The starting design is a 64-residue minibinder with two helices joined by a loop. Its target is a putative Se/S carrier protein-like domain-containing protein from Anaerococcus, and the sequence used may be just one domain of it.

Starting design: SPAEEALTRMLQGYDDRELAEARRRLPPGSDELYEAEVRIIQRFERHTLRERRRIRRAEAAAAQ

Target: MKYFILVENAAIATSLLEILRKEKIKATLAPTPRQASHACGVSVYVYKKEDIEKIEPLAKKNQIKIDEIYKSDLDFDSKRNKFL

Predicted starting complex, target first:
């Protein structure tokens, strides 16, 4: 199971990424999954499932708007993991 | 700060032509396209974070 944080634009994506990394959460920018049908093509990818529950509180604390935490199914995405 | 605000505005309008070019040139759903998308976006990440650190260092130095 893969988790992508969908945001309105790249400014928000990079701001969120910096906050997560300061909190020692492993994350990176990644292409937004096409199945998400989201306008912004850049998302924040979070590597560890246990870190997901931390995302919304940290974003709220830092006044960062998250559009969605998108959960991607594994079967079709497993080939893509080798590039992240 | 004005420099951080200018960077933020540029990032709000971000439309990477290299990303659009890769999406036009390579087959949809291919590993080659996804690899290119990841490389382009991670390069963008490194550049943007480096610029923010540069701005913050310059502003911190000016404040002393």
């Amino acid at each position: 199971m893969k988790y992508f944080i969908l945001v309105e634009n790249a400014a928000i994506a990079t701001s969120l990424l910096e906050i997560l990394r300061k909190e020692k959460i492993k994350a990176t920018l990644a292409p937004t999954p096409r199945q998400a049908s989201h306008a912004c093509g850049v998302s924040v990818y979070v590597y560890k499932k246990e870190d997901i529950e931390k995302i919304e509180p940290l974003a709220k604390k830092n006044q960062i708007k998250i559009d969605e935490i998108y959960k991607s199914d594994l079967d079709f995405d497993s080939k893509r993991n080798k590039f992240l | 700060s004005p420099a951080e605000e200018a960077l933020t505005r540029m990032l709000q309008g971000y439309d990477d032509r290299e990303l659009a070019e890769a999406r036009r040139r390579l087959p949809p759903g291919s590993d080659e396209l996804y690899e290119a998308e990841v490389r382009i976006i991670q390069r963008f990440e490194r550049h943007t974070l480096r610029e923010r650190r540069r701005i913050r260092r310059a502003e911190a130095a000016a404040a002393q």

Every structure and binding outcome here is a prediction, with no laboratory measurement behind it.

The binder's second helix makes most of the interface. At one end, Tyr34 and Val38 rest against target Pro31 and Phe83. In the middle, Ile41 covers a hydrophobic patch formed by target Leu29, Ala30, Pro31 and Val42. At the other end, Arg52 and Arg56 form salt bridges with target Glu18. The first helix meets target Asn9, Ala10 and Ala11. This design is the first baseline, and a variant replaces the baseline only by outperforming it.

Round 1 makes V38M+E45V in the second helix. Val38 touches target Pro31, Phe83 and Leu84. Glu45 lies against target Leu17 and Leu29, pairs with target Arg21, and hydrogen-bonds to target Thr28 and the backbone of target Leu29. The pair is predicted to destabilize the complex greatly. Met38 trades target Phe83 for Ala30, while Val45 keeps only the hydrophobic contacts. Methionine may be too long for its site, but the two effects cannot be separated.

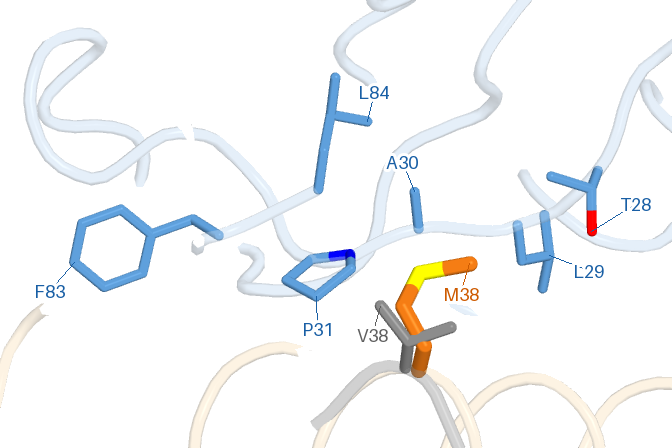
V38M near target Pro31, Phe83 and Leu84, with the old side chain gray, the new one orange and target residues blue. In every panel, a dashed line is a polar contact in that particular model; the text goes by what most predictions agree on, which may be fewer bonds.

Round 2 tries Q12E+V38M, changing the same valine along with Gln12, which touches target Asn9 from the first helix. The variant comes out behind in the prediction. Glu12 only grazes the target, and Met38 loses target Leu84. In both pairings methionine gives up part of valine's footprint, which suggests that a compact side chain fits better.

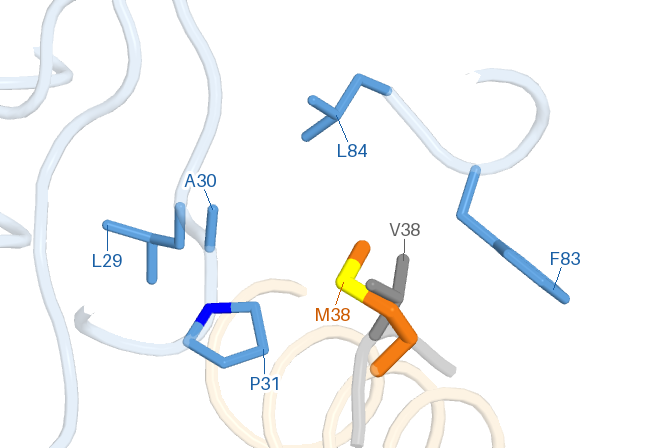
V38M beside target Ala30, Pro31, Phe83 and Leu84.

Round 3 is Q42T+R52L. Gln42 skims target Thr28, Leu29 and Leu84, whereas Arg52 hydrogen-bonds to target Thr14 and pairs with target Glu18. In the prediction this design falls far behind, and it has no reliable placement from which to read contacts. Leucine can make neither of arginine's polar interactions, a plausible cost, though Thr42 may contribute.

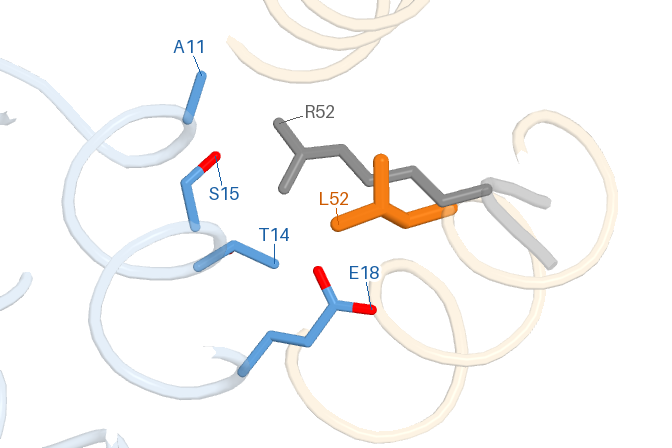
R52L near target Thr14, Ser15 and Glu18.

In round 4, Y34F+Q42E removes the hydroxyl from Tyr34, which lies against target Pro31, Arg80 and Phe83, and puts a charge on the lightly engaged Gln42. Strong destabilization is predicted, and the binder's position becomes uncertain. No contacts are available to explain why such modest changes cost so much.

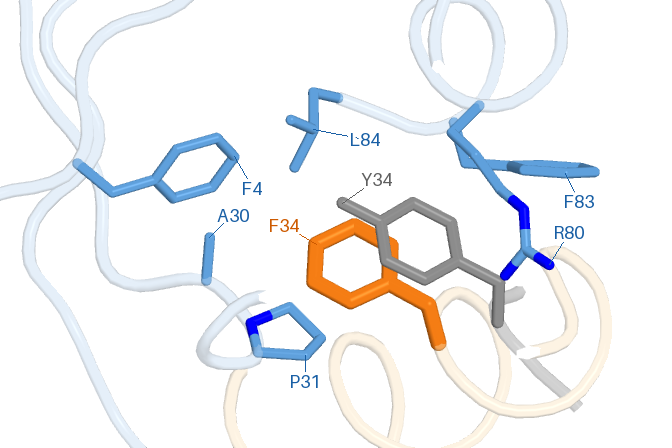
Y34F laid onto the baseline's pose, near target Pro31, Arg80 and Phe83.

Round 5 alters the first helix with Q12Y+R23D. Gln12 contacts target Asn9, and Arg23 sits near another positive charge, target Arg34. The design comes out far behind in the prediction, without a dependable binding geometry. Aspartate should in principle relieve the repulsion, so either the bulky tyrosine outweighs that benefit or Arg23 has some other role.

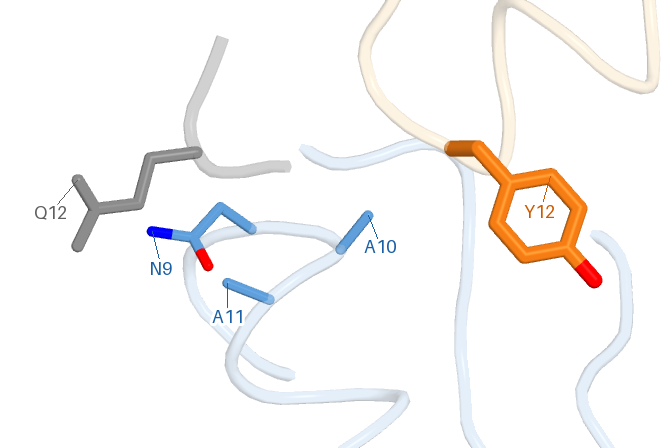
Q12Y laid onto the baseline's pose, beside target Asn9, Ala10 and Ala11.

Round 6 introduces V38I+L49I. Val38 occupies the site between target Pro31, Phe83 and Leu84, and Leu49 leans on target Glu18. These changes are predicted to destabilize the complex. Ile38 loses target Leu84, Ile49 merely brushes target Arg21, and the salt bridge from binder Glu37 to target Arg34 disappears. Even one extra carbon at position 38 may shift how the helix sits.

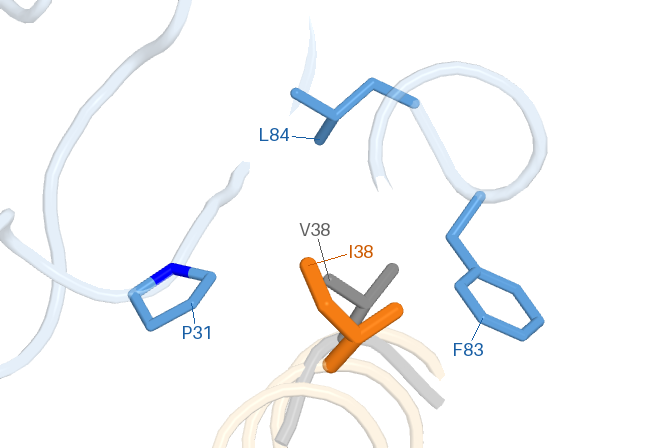
V38I with target Pro31, Phe83 and Leu84.

Round 7, L11I+I41F, changes Leu11, which touches target Ala11, and Ile41, which covers the central hydrophobic patch. The prediction puts it far behind, with no settled position on the target. A rigid aromatic ring may not fit where isoleucine does, although the change at position 11 could also be responsible.

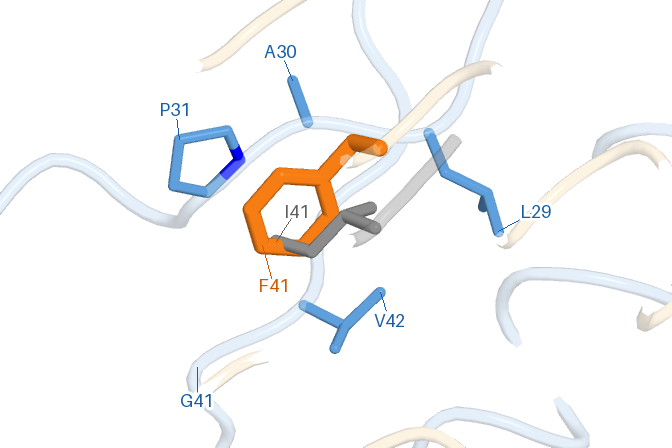
I41F near target Leu29, Ala30, Pro31 and Val42.

Round 8 combines G29D+E35I. In the loop, Gly29 makes a backbone hydrogen bond to target Arg80, and in the second helix Glu35 touches target Phe83. The combination is predicted to destabilize the complex. Both contacts survive and Asp29 adds a salt bridge to target Arg34, but binder Tyr34 loses target Phe83 and binder Asp31 nears the like-charged target Asp77. A new salt bridge may not repay the disturbance around it.

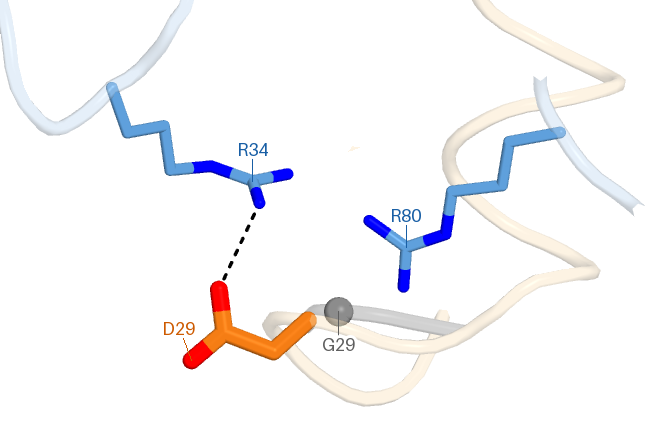
G29D beside target Arg34 and Arg80.

Round 9 tests L11I+E37D. Leu11 meets target Ala11, while Glu37 touches target Pro31 and pairs with target Arg34. It comes out far behind in the prediction and cannot be placed with confidence. Aspartate keeps the charge but shortens its reach, and isoleucine, branched next to the backbone, suits a helix less well than leucine. Either could matter.

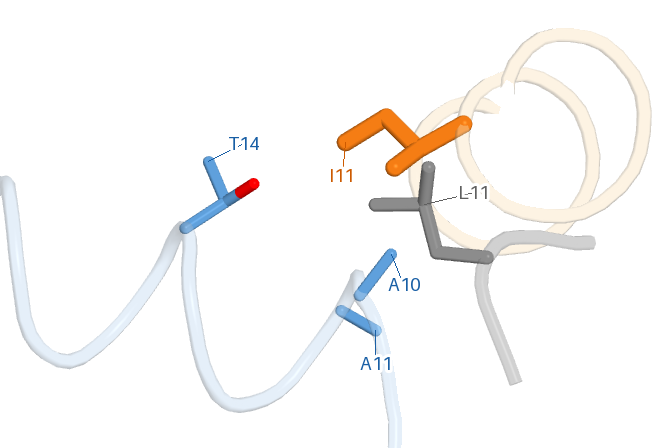
L11I near target Ala10, Ala11 and Thr14.

Round 10 applies Q42S+R52Q to the peripheral Gln42 and to Arg52, the partner of target Thr14 and Glu18. The changes are predicted to destabilize the complex severely, leaving no trustworthy arrangement. Glutamine can hydrogen-bond but has no charge. Together with round 3, this hints that the positive charge matters, though both rounds also shorten residue 42.

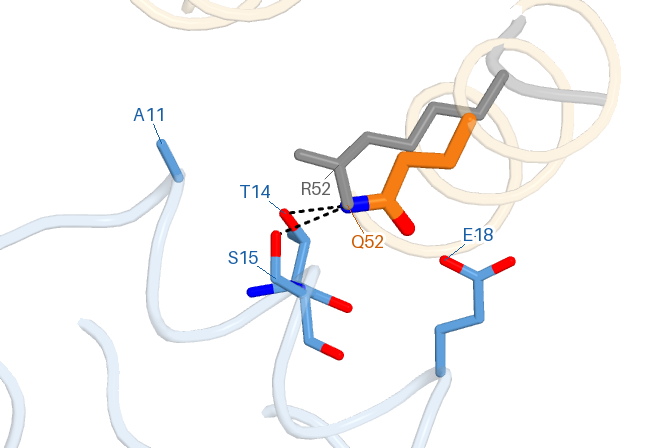
R52Q with target Thr14, Ser15 and Glu18.

Round 11 is P28I+E35V. The binder's loop residue Pro28 has no consistent partner, and Glu35 rests on target Phe83. This variant comes out behind in the prediction. Val35 retains its contact and Ile28 grazes target Arg34. New hydrogen bonds appear elsewhere, but Glu45 loses its bond to the backbone of target Leu29, and Asp31 again approaches target Asp77. As in round 8, altering the loop while putting a β-branched residue in the helix may be unfavorable.

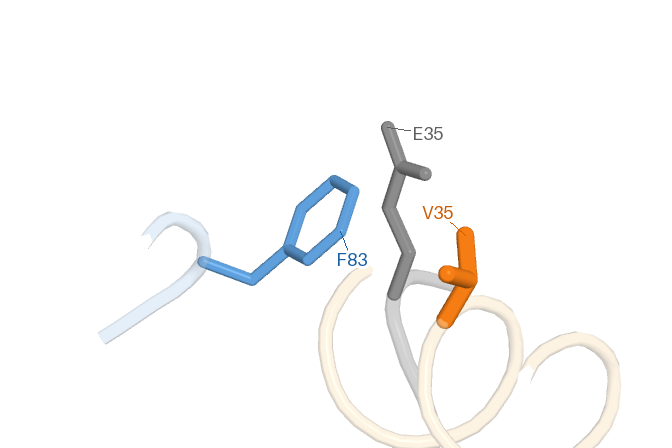
E35V next to target Phe83.

Round 12 makes D15L+L49I. Asp15, in the first helix, has no lasting contact with the target, and Leu49 lies against target Glu18. The pair is predicted to stabilize the complex greatly, and both changes enter the baseline. Leu15 lightly meets target Ala10 and Val42, and Ile49 stays on target Glu18. The first helix also resettles: Leu11 and Tyr14 lose their contacts, Thr8 reaches target Ala11, and Gln12 engages target Ala10 and the backbone of target Ala11. Replacing a charge beside a nonpolar surface plausibly allows this fit, though neither change is tested alone.

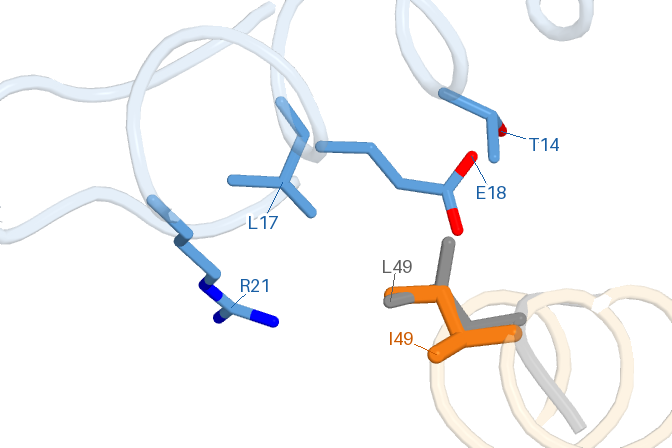
L49I among target Thr14, Leu17, Glu18 and Arg21.

Round 13 tries Q12N+E45L. Gln12 now hydrogen-bonds to the backbone of target Ala10 and Ala11, and Glu45 still has its polar links to target Arg21, Thr28 and Leu29. The prediction places the variant behind the new baseline. Asn12 keeps only the bond to target Ala11. Leu45 lies against target Leu17 and Leu29, while binder Gln42 takes over the glutamate's hydrogen bonds. Asparagine may be too short, or leucine an awkward shape here.

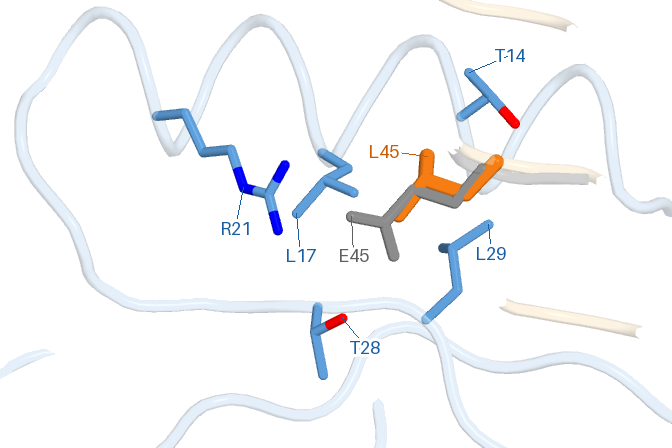
E45L near target Leu17, Arg21, Thr28 and Leu29.

Round 14, Q12R+I41M, changes the same backbone-bonded glutamine and the isoleucine over target Leu29, Ala30, Pro31 and Val42. A large destabilization is predicted. Arg12 touches target Ala10 but makes no hydrogen bonds there, and Glu37 loses target Pro31 and Arg34. Met41 reaches the same residues as isoleucine, so the lost polar contacts are the more visible explanation, though methionine's flexibility may also cost something.

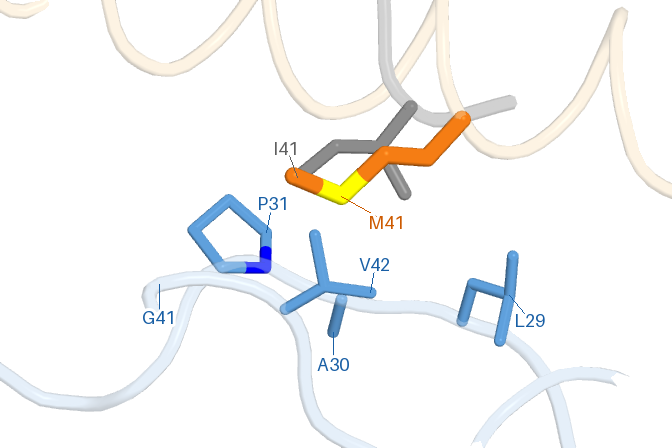
I41M with target Leu29, Ala30, Pro31 and Val42.

Round 15 combines Q12E+E45V, again replacing the glutamine at target Ala10 and Ala11 and the glutamate that pairs with target Arg21. It comes out ahead in the prediction and becomes the baseline. Glu12, as long as glutamine, touches both alanines and keeps the bond to the backbone of target Ala11. Val45 rests on target Leu17 and Leu29, Gln42 hydrogen-bonds to target Thr28 and the backbone of target Leu29, and Asp31 pairs with target Arg80.

Round 13 shows those same gains at Gln42 and Asp31, so the difference probably lies in the side chains at 12 and 45. Both changes appeared earlier in losing designs alongside V38M. That casts suspicion on the methionine, although the baseline has also changed since then.

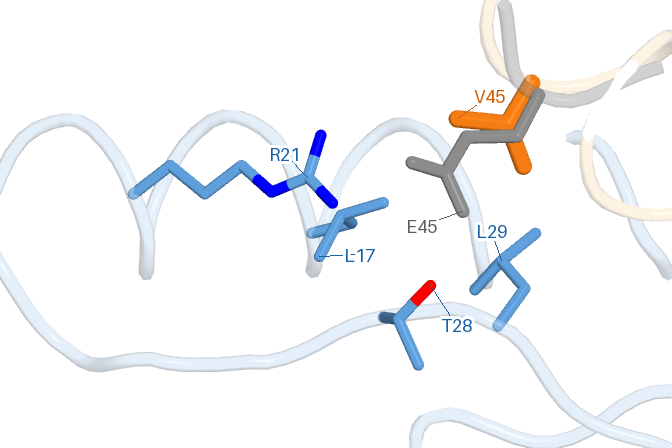
E45V near target Leu17, Arg21, Thr28 and Leu29.

Round 16 introduces R23S+T48F. In this baseline Arg23 lies near target Arg34, and Thr48 touches target Thr14. The changes are predicted to destabilize the complex sharply. Ser23 has no regular partner, and Phe48 extends to target Ala11 as well as Thr14. Glu12 slips from the target alanines toward target Asn9, and Gln42 loses its bond to target Thr28. The large ring may crowd the area where the first helix docks.

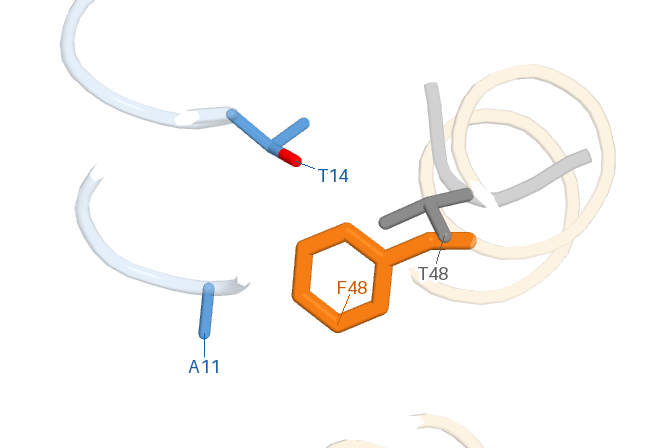
T48F beside target Ala11 and Thr14.

Round 17 tests E12Q+Y34F. Glu12 sits on target Ala10 and Ala11, and Tyr34 on target Pro31, Arg80 and Phe83. The design comes out behind in the prediction. Gln12 makes only glancing contact, while Phe34 keeps tyrosine's partners and adds target Leu84 as binder Val38 loses target Phe83. Glutamine was well seated in round 12, so the missing hydroxyl may be shifting the interface, but this pair cannot establish that.

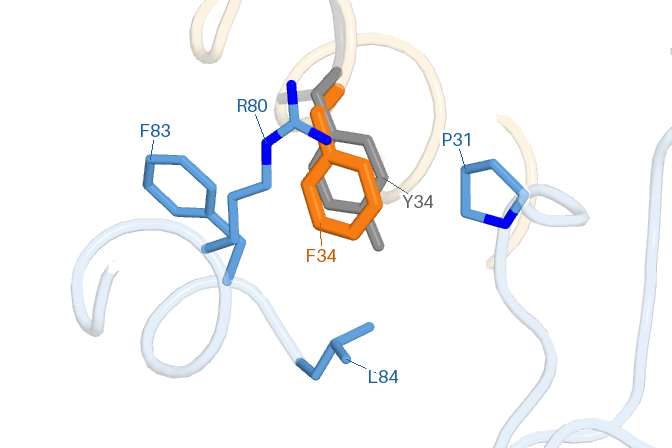
Y34F among target Pro31, Arg80, Phe83 and Leu84.

The best design overall is the one from round 15, carrying Q12E+D15L+E45V+L49I. It comes out far ahead of the start in the prediction, with a confidently modelled interface.

Final design: SPAEEALTRMLEGYLDRELAEARRRLPPGSDELYEAEVRIIQRFVRHTIRERRRIRRAEAAAAQ

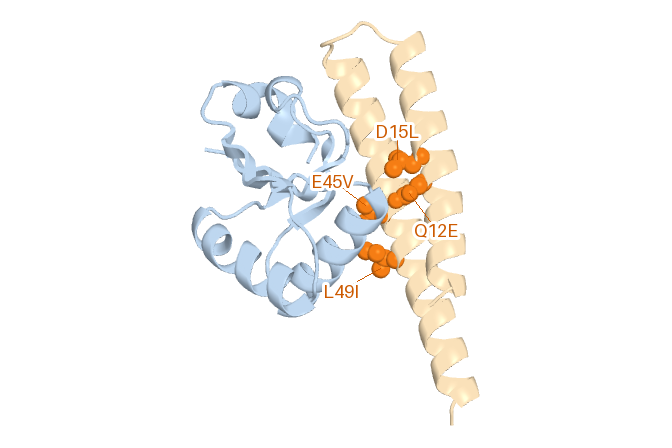
The whole final complex, with the target pale blue, the binder pale orange and the side chains of Q12E+D15L+E45V+L49I as orange spheres.

Against this target, the predictions favor a compact hydrophobic center: binder Val38 against target Pro31, Phe83 and Leu84, Ile41 over the patch around target Leu29 and Val42, and Val45 at target Leu17, with Tyr34 alongside. Around it they favor long polar side chains: Glu37 for target Arg34, Gln42 for target Thr28 and the adjacent backbone, and Arg52 and Arg56 for target Glu18. Binder Asp31 adds a salt bridge to target Arg80. Near target Ala10 and Ala11, the preferred design has glutamate at 12 and nonpolar leucine at 15, the latter arriving together with Ile49.

The predictions disfavor designs with larger or longer side chains at 38, 41 or 48, shorter ones at 37 or 42, no charge at 52, phenylalanine at 34, or β-branched residues at 11 or 35. Replacing Arg23 brings no predicted gain in either pairing, despite its like-charged neighbor. Because every change was tried with a partner, these preferences are firmer for the combinations than for any single residue.